Variants of an antibody Fv against a Corynebacterium acyl carrier protein

The starting design was an antibody Fv that sat across a largely helical face of acyl carrier protein from Corynebacterium, using loops from both its heavy chain (HC) and its light chain (LC). All structures and binding effects described here were computed, and experiments might show something different.

Target sequence: MDFNDKAASENAVKTGAEGPNVFASVAKILQDVGGISAEDVTPESRFTEDLAVSSLNYIELIVNAEDAFGVRIEDADAKDLTTVQDLIDFINTNKAD

Starting design: VH: EVQLVQSGAEVKKPGSSVKVSCKASGGSSNLYAISWVRQAPGQGLEWMGVIAPILDSANYAQKFQGRVTITADESTSTAYMELSSLRSEDTAVYYCARLDPKYSLFDYWGQGTLVTVSS VL: NFMLTQPHSVSESPGKTVTISCTRSSGSIRRRAVQWYQQRPGSAPTTVIYENNKRPSGVPDRFSGSIDSSSNSASLTISGLKTEDEADYYCQSIDTSIKHFVFGGGTKLTVL

Structure prediction before any mutation:
């Protein structure tokens, strides 16, 4: 796990989003699978419209998030997550303590 | 336990189209992608494109852009590949393969569909 | 985009060790993981190595994979060669910039 995600960490603090490294982890996954610069990612970023995430990259994001946070993201839930914040909120609501 | 079963062999004339089906069975999640890979006689594997059925959205290799259409029917767990404006060079075995998105790995392959393009 | 280059063919005797190379033409071989597939005549490919060096269940431990940054290549190594290992082998990776899957040209392994 890469702990040097300054841009992602700053964005999480700016939005009031929380959870240890959830935003930073999501931004890292987007960089690794989609080639999206972490400094271009904000909580308000829409996966398709703002980040140009392909359907393949989106599915990769979801399964990596499930693995990283121990959550299950069902088909219906995955279809409803349009922004980075939507995914962060889902993870924070559904991850085990 | 995942199985991919493809439609049968086809013989086509140049200029026509072919549509190959790939039915998935087994497995517990709809969060996967189906890719199409072809292999001309005596040649290597050539990636054509991919679809994530849950999102009904496909991406294509540049070489096939404009001639290939990949679709999926989530309700029947079936993906389709249609290749138009067929030429003799399109004679190949066409495979569907399931992509495990965690590893970007083609972990299950269909049996292949021979498409022969001849006059 | 990049290419993955493999030798056309390799051969070796039963019981010996063979290594099949897969060289990436541009960008780092480490950018995305390399998978290896075995294809016997008349059959669909099957996975022998994923994530550079991991074996799926059922693949013998005489199959191993590695990455070398200095030559910008991946390698599949098969030790204790058996006649059943005679097949075509393909490496595969992803070009993230264009979101395309890339296969190597394939290597025919002959076990003499």
């Amino acid at each position: 796990m890469d702990f040097n995600d300054k841009a992602a960490s700053e964005n999480a603090v700016k939005t009031g989003a929380e959870g240890p490294n959830v935003f930073a982890s999501v931004a890292k996954i987007l960089q690794d699978v989609g080639g999206i610069s972490a400094e271009d990612v904000t909580p308000e970023s829409r996966f398709t419209e703002d980040l140009a995430v392909s359907s393949l990259n989106y599915i990769e994001l979801i399964v990596n998030a499930e693995d990283a946070f121990g959550v299950r993201i069902e088909d219906a839930d995955a279809k409803d997550l349009t922004t980075v914040q939507d995914l962060i909120d889902f993870i924070n609501t559904n991850k085990a303590d | 336990e995942v199985q991919l079963v493809q439609s049968g062999a086809e013989v086509k004339k140049p200029g026509s189209s072919v549509k190959v089906s790939c039915k998935a069975s087994g497995g517990s999640s709809n969060l996967y992608a189906i890719s199409w890979v072809r292999q001309a006689p005596g040649q290597g594997l050539e990636w054509m494109g991919v679809i994530a059925p849950i999102l009904d959205s496909a991406n294509y290799a540049q070489k096939f852009q404009g001639r290939v259409t990949i679709t999926a029917d989530e309700s029947t767990s079936t993906a389709y590949m249609e290749l138009s404006s067929l030429r003799s060079e399109d004679t190949a075995v066409y495979y569907c393969a399931r992509l495990d998105p965690k590893y970007s790995l083609f972990d299950y392959w269909g049996q292949g569909t021979l498409v022969t393009v001849s006059s | 985009n990049f290419m993955l280059t493999q030798p056309h063919s390799v051969s070796e005797s039963p019981g010996k060790t063979v290594t099949i190379s897969c060289t990436r033409s541009s960008g780092s071989i480490r950018r995305r993981a390399v998978q290896w597939y075995q294809q016997r005549p008349g059959s669909a490919p099957t996975t022998v190595i994923y994530e550079n060096n991991k074996r799926p269940s059922g693949v013998p431990d005489r199959f191993s994979g590695s990455i070398d940054s200095s030559s910008n290549s991946a390698s599949l190594t098969i030790s204790g060669l058996k006649t059943e290992d005679e097949a075509d082998y393909y490496c595969q990776s992803i070009d993230t910039s264009i979101k395309h899957f890339v296969f190597g040209g394939g290597t025919k392994l002959t076990v003499l």

Numbering runs sequentially along each chain, and residues without an HC or LC label belong to the target. At the centre of the site lay a hydrophobic strip, where HC P101 rested on I59, E60 and V63, while HC L99 and LC F101 met L56. CDR-H2 gathered around S55, Y58 and I59 and reached across to D75 and K79. Around this strip, HC K102 formed a salt bridge with D67, LC R32 and HC S104 engaged E60, and HC N30 hydrogen bonded to D75. CDR-L3 also covered G34, S54 and N57, and the framework residue HC E74 paired with K79 while lying close to the similarly charged D75. Each variant was compared with the parent sequence, meaning the best design at that point.

1. The first replacement was P to N at HC position 101, in CDR-H3, where the proline lay against target I59, E60 and V63. The variant was inferior by the score and was set aside. It gave no reliable pose, so its contacts could not be read. A polar amide probably suited this largely hydrophobic spot poorly, and the loop may have missed the rigidity of proline.

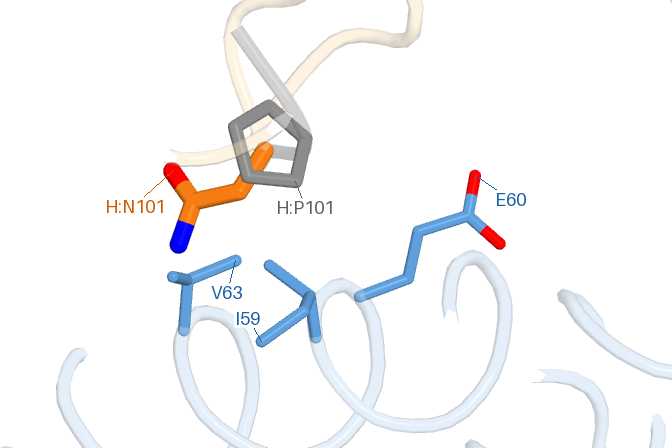
P to N at HC position 101, overlaid on the parent's pose, with the old side chain in gray, the new one in orange and target I59, E60 and V63 in blue. Throughout, dashed lines are the polar contacts of just the one model drawn; the text goes by what most predictions agree on, which may be fewer bonds.

2. In CDR-L3, I to L at LC position 94 altered a residue that only grazed target E60. By the score, this was inferior to the parent sequence, which was kept. The Fv could not be placed with confidence, and so faint an original contact does not explain the result.

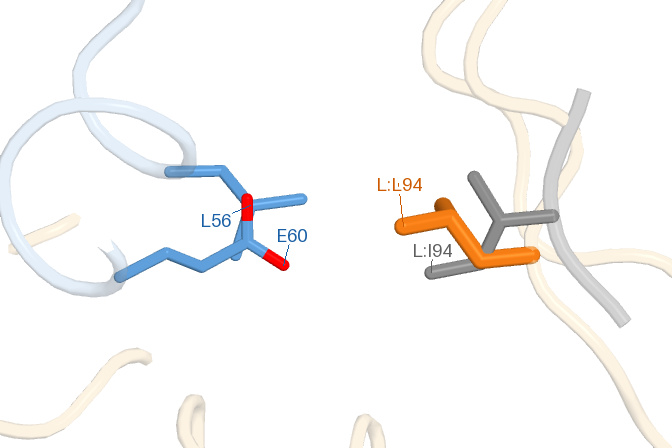
I to L at LC position 94, beside target L56 and E60.

3. Next came L to Y at HC position 31, in CDR-H1, where the leucine hovered at the edge of contact with target I59, I62, V63, E66, I73, D75 and A78. The score was essentially unchanged, and leucine stayed. Tyrosine packed against I59, I62, V63, I73 and A78 and made hydrogen bonds to the backbone of I73, E74 and D75. The cost of burying its hydroxyl may have offset these added contacts.

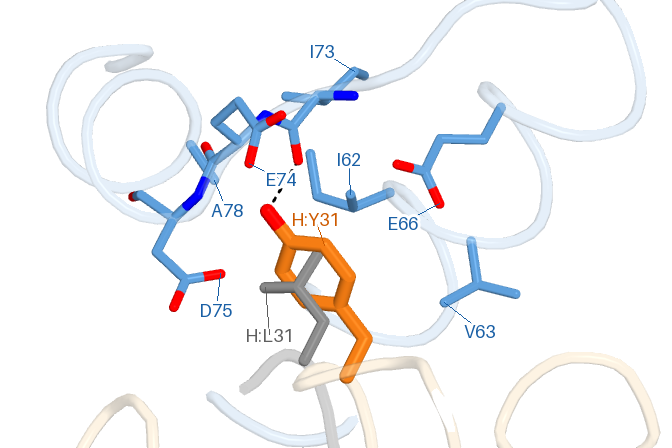
L to Y at HC position 31, among target I62, V63, E66, I73, E74, D75 and A78.

4. The replacement K to A at HC position 102 changed the CDR-H3 lysine that lay against target D67 and formed a salt bridge with it. This variant scored as inferior and was dropped. No dependable pose emerged, but alanine cannot pair with a carboxylate, so loss of the salt bridge was the likely cause.

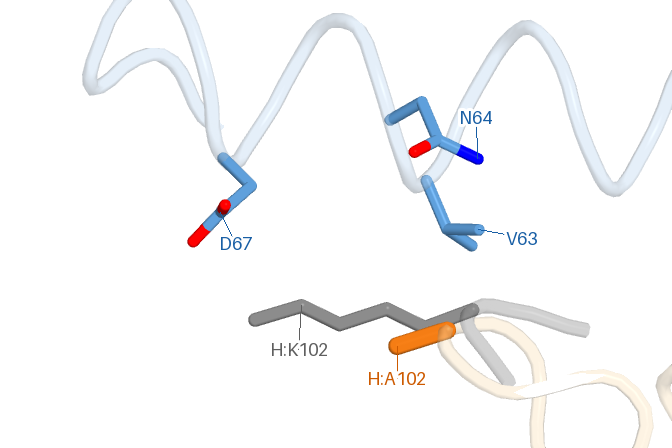
K to A at HC position 102, overlaid on the parent's pose, with target V63, N64 and D67.

5. In CDR-L1, R to W at LC position 31 exchanged an arginine that had no persistent contact with the target. The result was inferior by the score, so arginine remained. The variant's placement was uncertain, leaving no contacts to explain the outcome. A positive charge may have been useful near this acidic target even without a fixed partner.

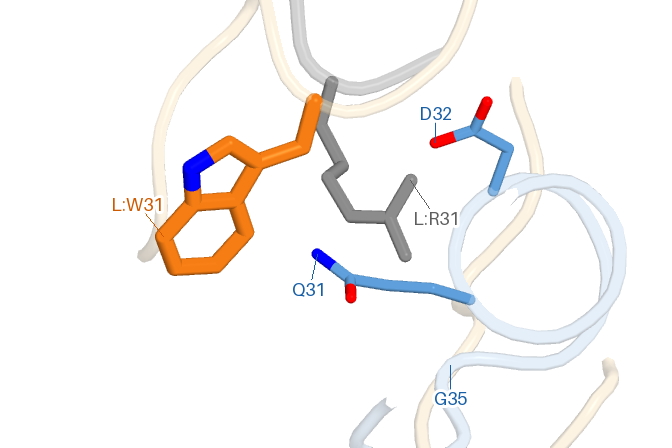
R to W at LC position 31, near target Q31, D32 and G35.

6. In CDR-H2, A to V at HC position 52 enlarged a side chain that rested on target S55 and I59. The variant was superior by the score and became the parent sequence. Valine touched the same residues, probably filling the space beside them more completely. HC S57 traded its backbone hydrogen bond to S55 for one through its side chain, while HC L55 came away from Y58 and LC K99 from N57.

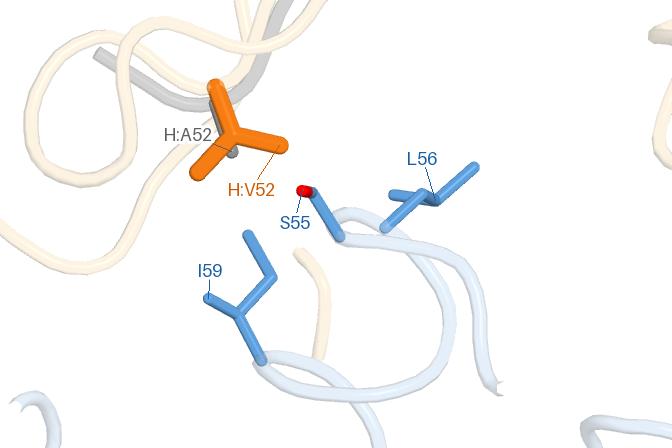
A to V at HC position 52, with target S55, L56 and I59.

7. The replacement I to L at LC position 94 was then made in the new parent sequence, where the isoleucine still just brushed target E60. It came out about level by the score and was not retained. Leucine made glancing contact with L56 and E60, and HC E74 no longer sat close to D75. Read alongside the second variant, this suggested that leucine offered no advantage here and that its effect could depend on the background.

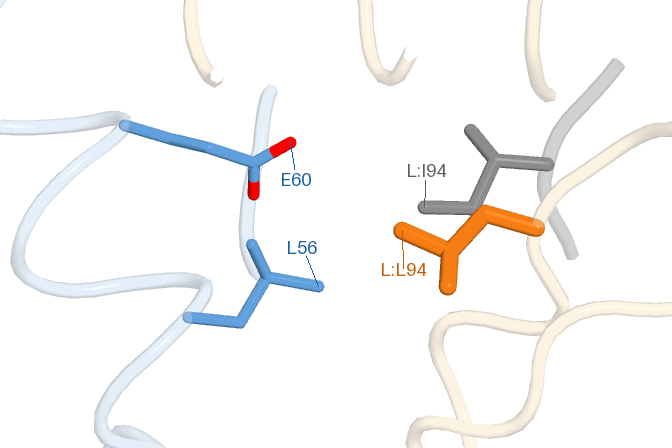
I to L at LC position 94, shown with target L56 and E60.

8. In CDR-H1, N to R at HC position 30 replaced an asparagine that touched target D75 and hydrogen bonded to it. By the score this variant was far superior, and it became the parent sequence. The pose shifted, and arginine formed a salt bridge with E66, hydrogen bonded to the backbone of I73 and lay against R72 despite their like charges. LC K99 also gained a hydrogen bond to the backbone of G34, and HC E74 was no longer near D75. The reach and charge of arginine probably mattered, although the shift itself may have contributed.

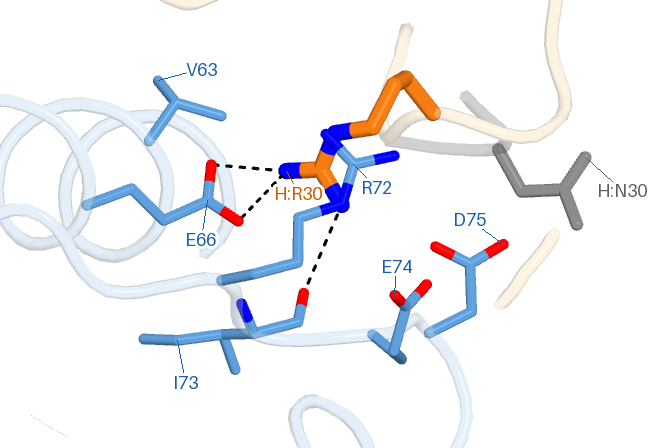
N to R at HC position 30, with target V63, E66, R72, I73, E74 and D75.

9. The replacement V to I at HC position 52 added one carbon to a side chain that by now met target S55, L56 and I59. It proved far inferior by the score, and valine was kept. Isoleucine contacted the same residues, while LC K99 lost its hydrogen bond to G34. Those contacts hardly account for so large a drop, but the space may have been too tight for anything beyond valine.

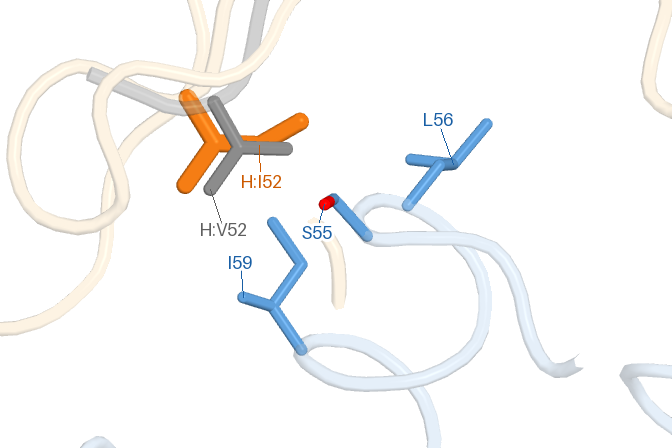
V to I at HC position 52, against target S55, L56 and I59.

10. With P to V at HC position 101, a branched hydrophobic residue took the place of the proline on target I59, E60 and V63. The variant was inferior by the score and went no further. Valine kept those partners, though the bond from LC K99 to G34 disappeared. Since both a polar and a nonpolar replacement had fallen short, the shape of the proline ring or its restraint on the loop probably mattered.

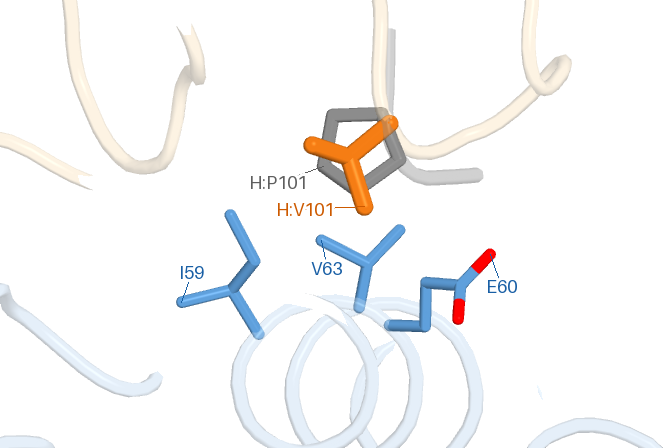
P to V at HC position 101, against target I59, E60 and V63.

11. The replacement V to T at HC position 52 swapped a methyl for a hydroxyl in the side chain touching target S55, L56 and I59. The score ranked it inferior, leaving valine in place. Threonine kept these contacts and hydrogen bonded to S55. HC L55 regained Y58 and HC S57 its backbone bond to S55, while LC K99 lost its bond to G34. The new interactions apparently did not repay the cost of placing a polar group against L56 and I59.

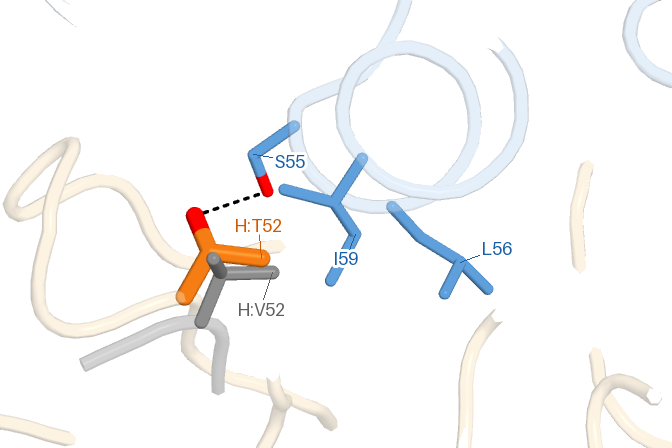
V to T at HC position 52, beside target S55, L56 and I59.

12. Further along CDR-H2, N to L at HC position 59 changed a residue with no lasting target contact. This variant was inferior by the score and was discarded. Leucine found no steady partner either, and the bond from LC K99 to G34 was lost. The local contacts offered no explanation.

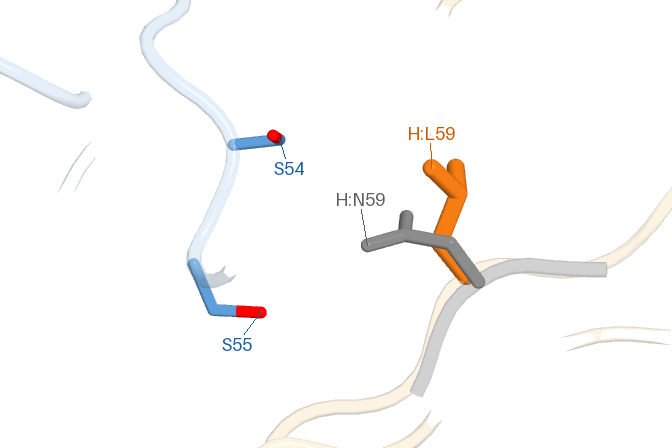
N to L at HC position 59, near target S54 and S55.

13. The replacement R to K at HC position 30 exchanged the arginine that engaged target E66, R72 and the backbone of I73. Lysine was inferior by the score, so arginine stayed. The new side chain merely brushed D75 and made none of the former contacts. Positive charge alone seemed insufficient, perhaps because the longer, forked arginine could span a carboxylate and a backbone carbonyl together.

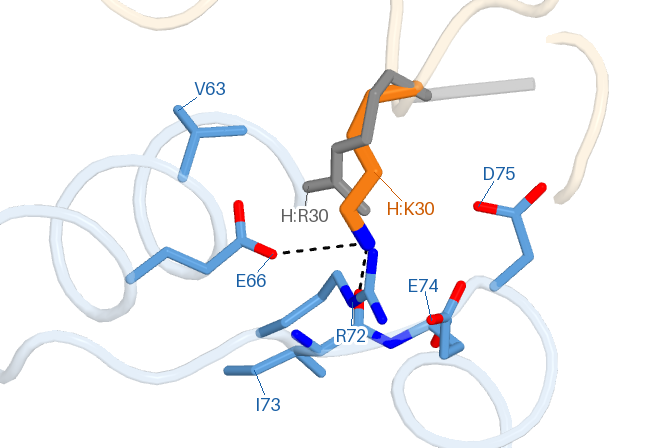
R to K at HC position 30, with target V63, E66, R72, I73, E74 and D75.

14. With R to Y at HC position 30, an aromatic ring replaced that same link to target E66, R72 and I73. The variant ranked as inferior by the score and was not adopted. Tyrosine lay against R72 and E74 without the salt bridge or backbone hydrogen bond, while HC V52 lost L56 and LC K99 its bond to G34. Packing apparently could not substitute for the polar interactions of arginine.

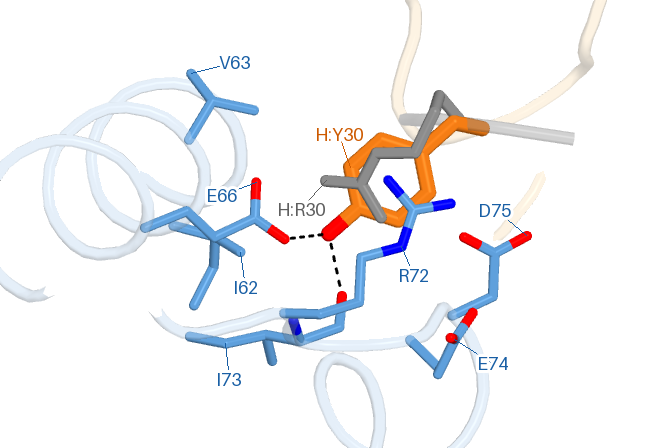
R to Y at HC position 30, among target residues including E66, R72, I73 and E74.

15. In CDR-H3, L to V at HC position 99 shortened a side chain that pressed against target L56. By the score the variant was superior, and it was carried forward as the parent sequence. Valine only skimmed L56, so added contact did not explain the gain. A smaller residue may have eased crowding around the target leucine.

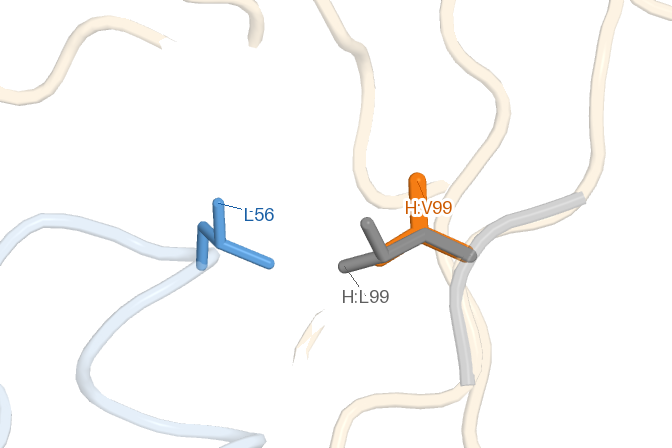
L to V at HC position 99, beside target L56.

16. The replacement L to Q at HC position 31 altered a leucine that had by this stage settled onto target I59, I62 and V63. The outcome was far inferior by the score, and leucine was retained. Glutamine still met I59 and V63 and hydrogen bonded to D75 and the backbone of I73, but it lost I62. HC R30 also came off R72, and LC K99 off S54. Given that tyrosine had been tolerated earlier, this patch seemed to need nonpolar bulk more than hydrogen bonds.

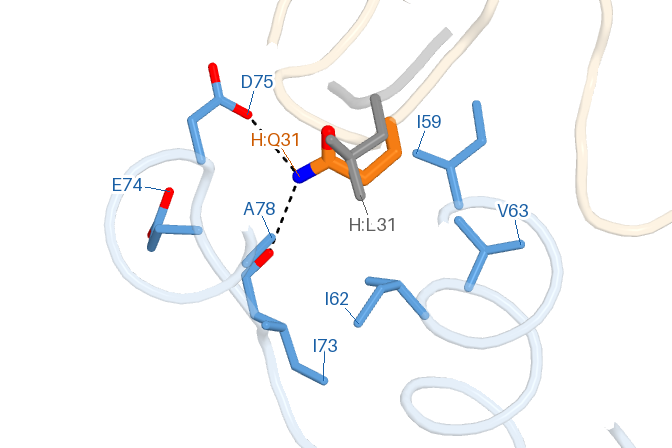
L to Q at HC position 31, among target residues including I59, I62, V63, I73 and D75.

17. In CDR-L3, K to W at LC position 99 replaced a lysine that lay along target S54 and hydrogen bonded to N57. Tryptophan scored as inferior, and the parent sequence stood. Its ring covered G34, S54 and N57 without the hydrogen bond. LC R31 also lost contacts it had acquired in the parent, namely hydrogen bonds to the backbone of Q31 and D32 and packing against D32. The missing positive charge may have counted, and the bulky ring may have disturbed the seating of the light chain.

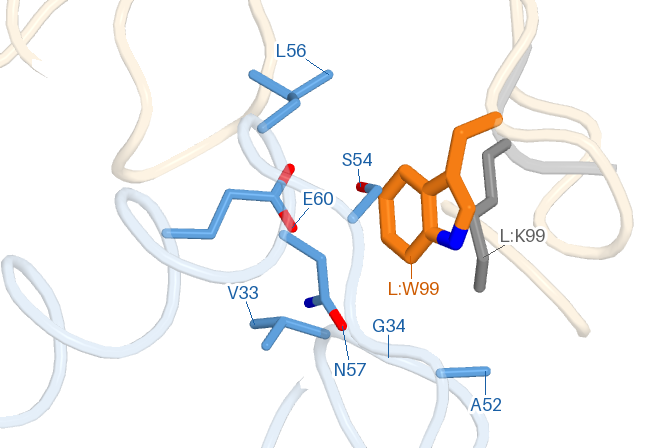
K to W at LC position 99, with target residues including G34, S54, L56 and N57.

18. The replacement K to D at LC position 99 reversed the charge of the residue touching target S54 and N57. It was inferior by the score, and lysine was kept. Aspartate hydrogen bonded to S54 and N57 and packed against S54 and L56, while HC R30 gained a bond to the backbone of I73 and a salt bridge with D75. These contacts did not explain the drop. Both replacements here removed a positive charge, which the acidic target may have favored.

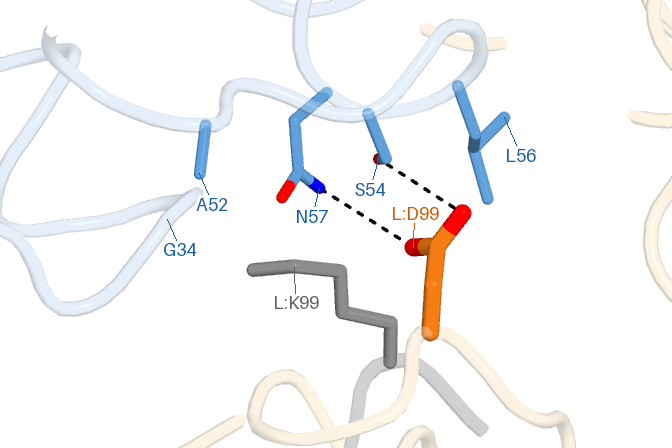
K to D at LC position 99, with target G34, A52, S54, L56 and N57.

The best design overall was variant 15, which combined A to V at HC position 52, N to R at HC position 30 and L to V at HC position 99. It was far superior to the starting design by the score, and its interface was predicted with confidence.

Final design: VH: EVQLVQSGAEVKKPGSSVKVSCKASGGSSRLYAISWVRQAPGQGLEWMGVIVPILDSANYAQKFQGRVTITADESTSTAYMELSSLRSEDTAVYYCARVDPKYSLFDYWGQGTLVTVSS VL: NFMLTQPHSVSESPGKTVTISCTRSSGSIRRRAVQWYQQRPGSAPTTVIYENNKRPSGVPDRFSGSIDSSSNSASLTISGLKTEDEADYYCQSIDTSIKHFVFGGGTKLTVL

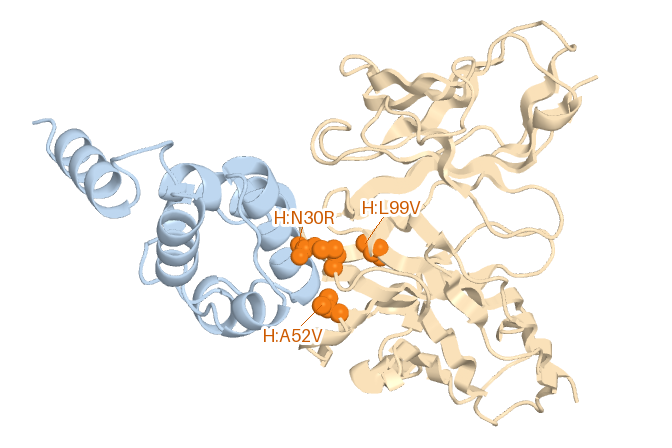
The whole final complex, with the target in pale blue, the binder in pale orange and the side chains that differ from the start as orange spheres.

For this target, the predictions favored closely fitted nonpolar side chains over the strip formed by L56, I59, I62 and V63. That meant proline at HC position 101, leucine at HC position 31 (with tyrosine comparable in the starting background), and valine at HC position 52, where smaller, larger and more polar residues all fared worse. Beside L56, valine was preferred to leucine at HC position 99, while LC F101, which was never varied, supplied packing.

Around that strip, the predictions favored positive charge: arginine specifically at HC position 30 for E66, lysine at HC position 102 for D67, arginine at LC position 31 near Q31 and D32, and lysine at LC position 99 beside S54 and N57. LC R32 and HC S104 held E60 in both the starting and final models, though neither was tested. For predicted binding, the things to avoid were removing those positive charges, overfilling the space at HC position 52, and giving up hydrophobic fit in the centre for extra hydrogen bonds.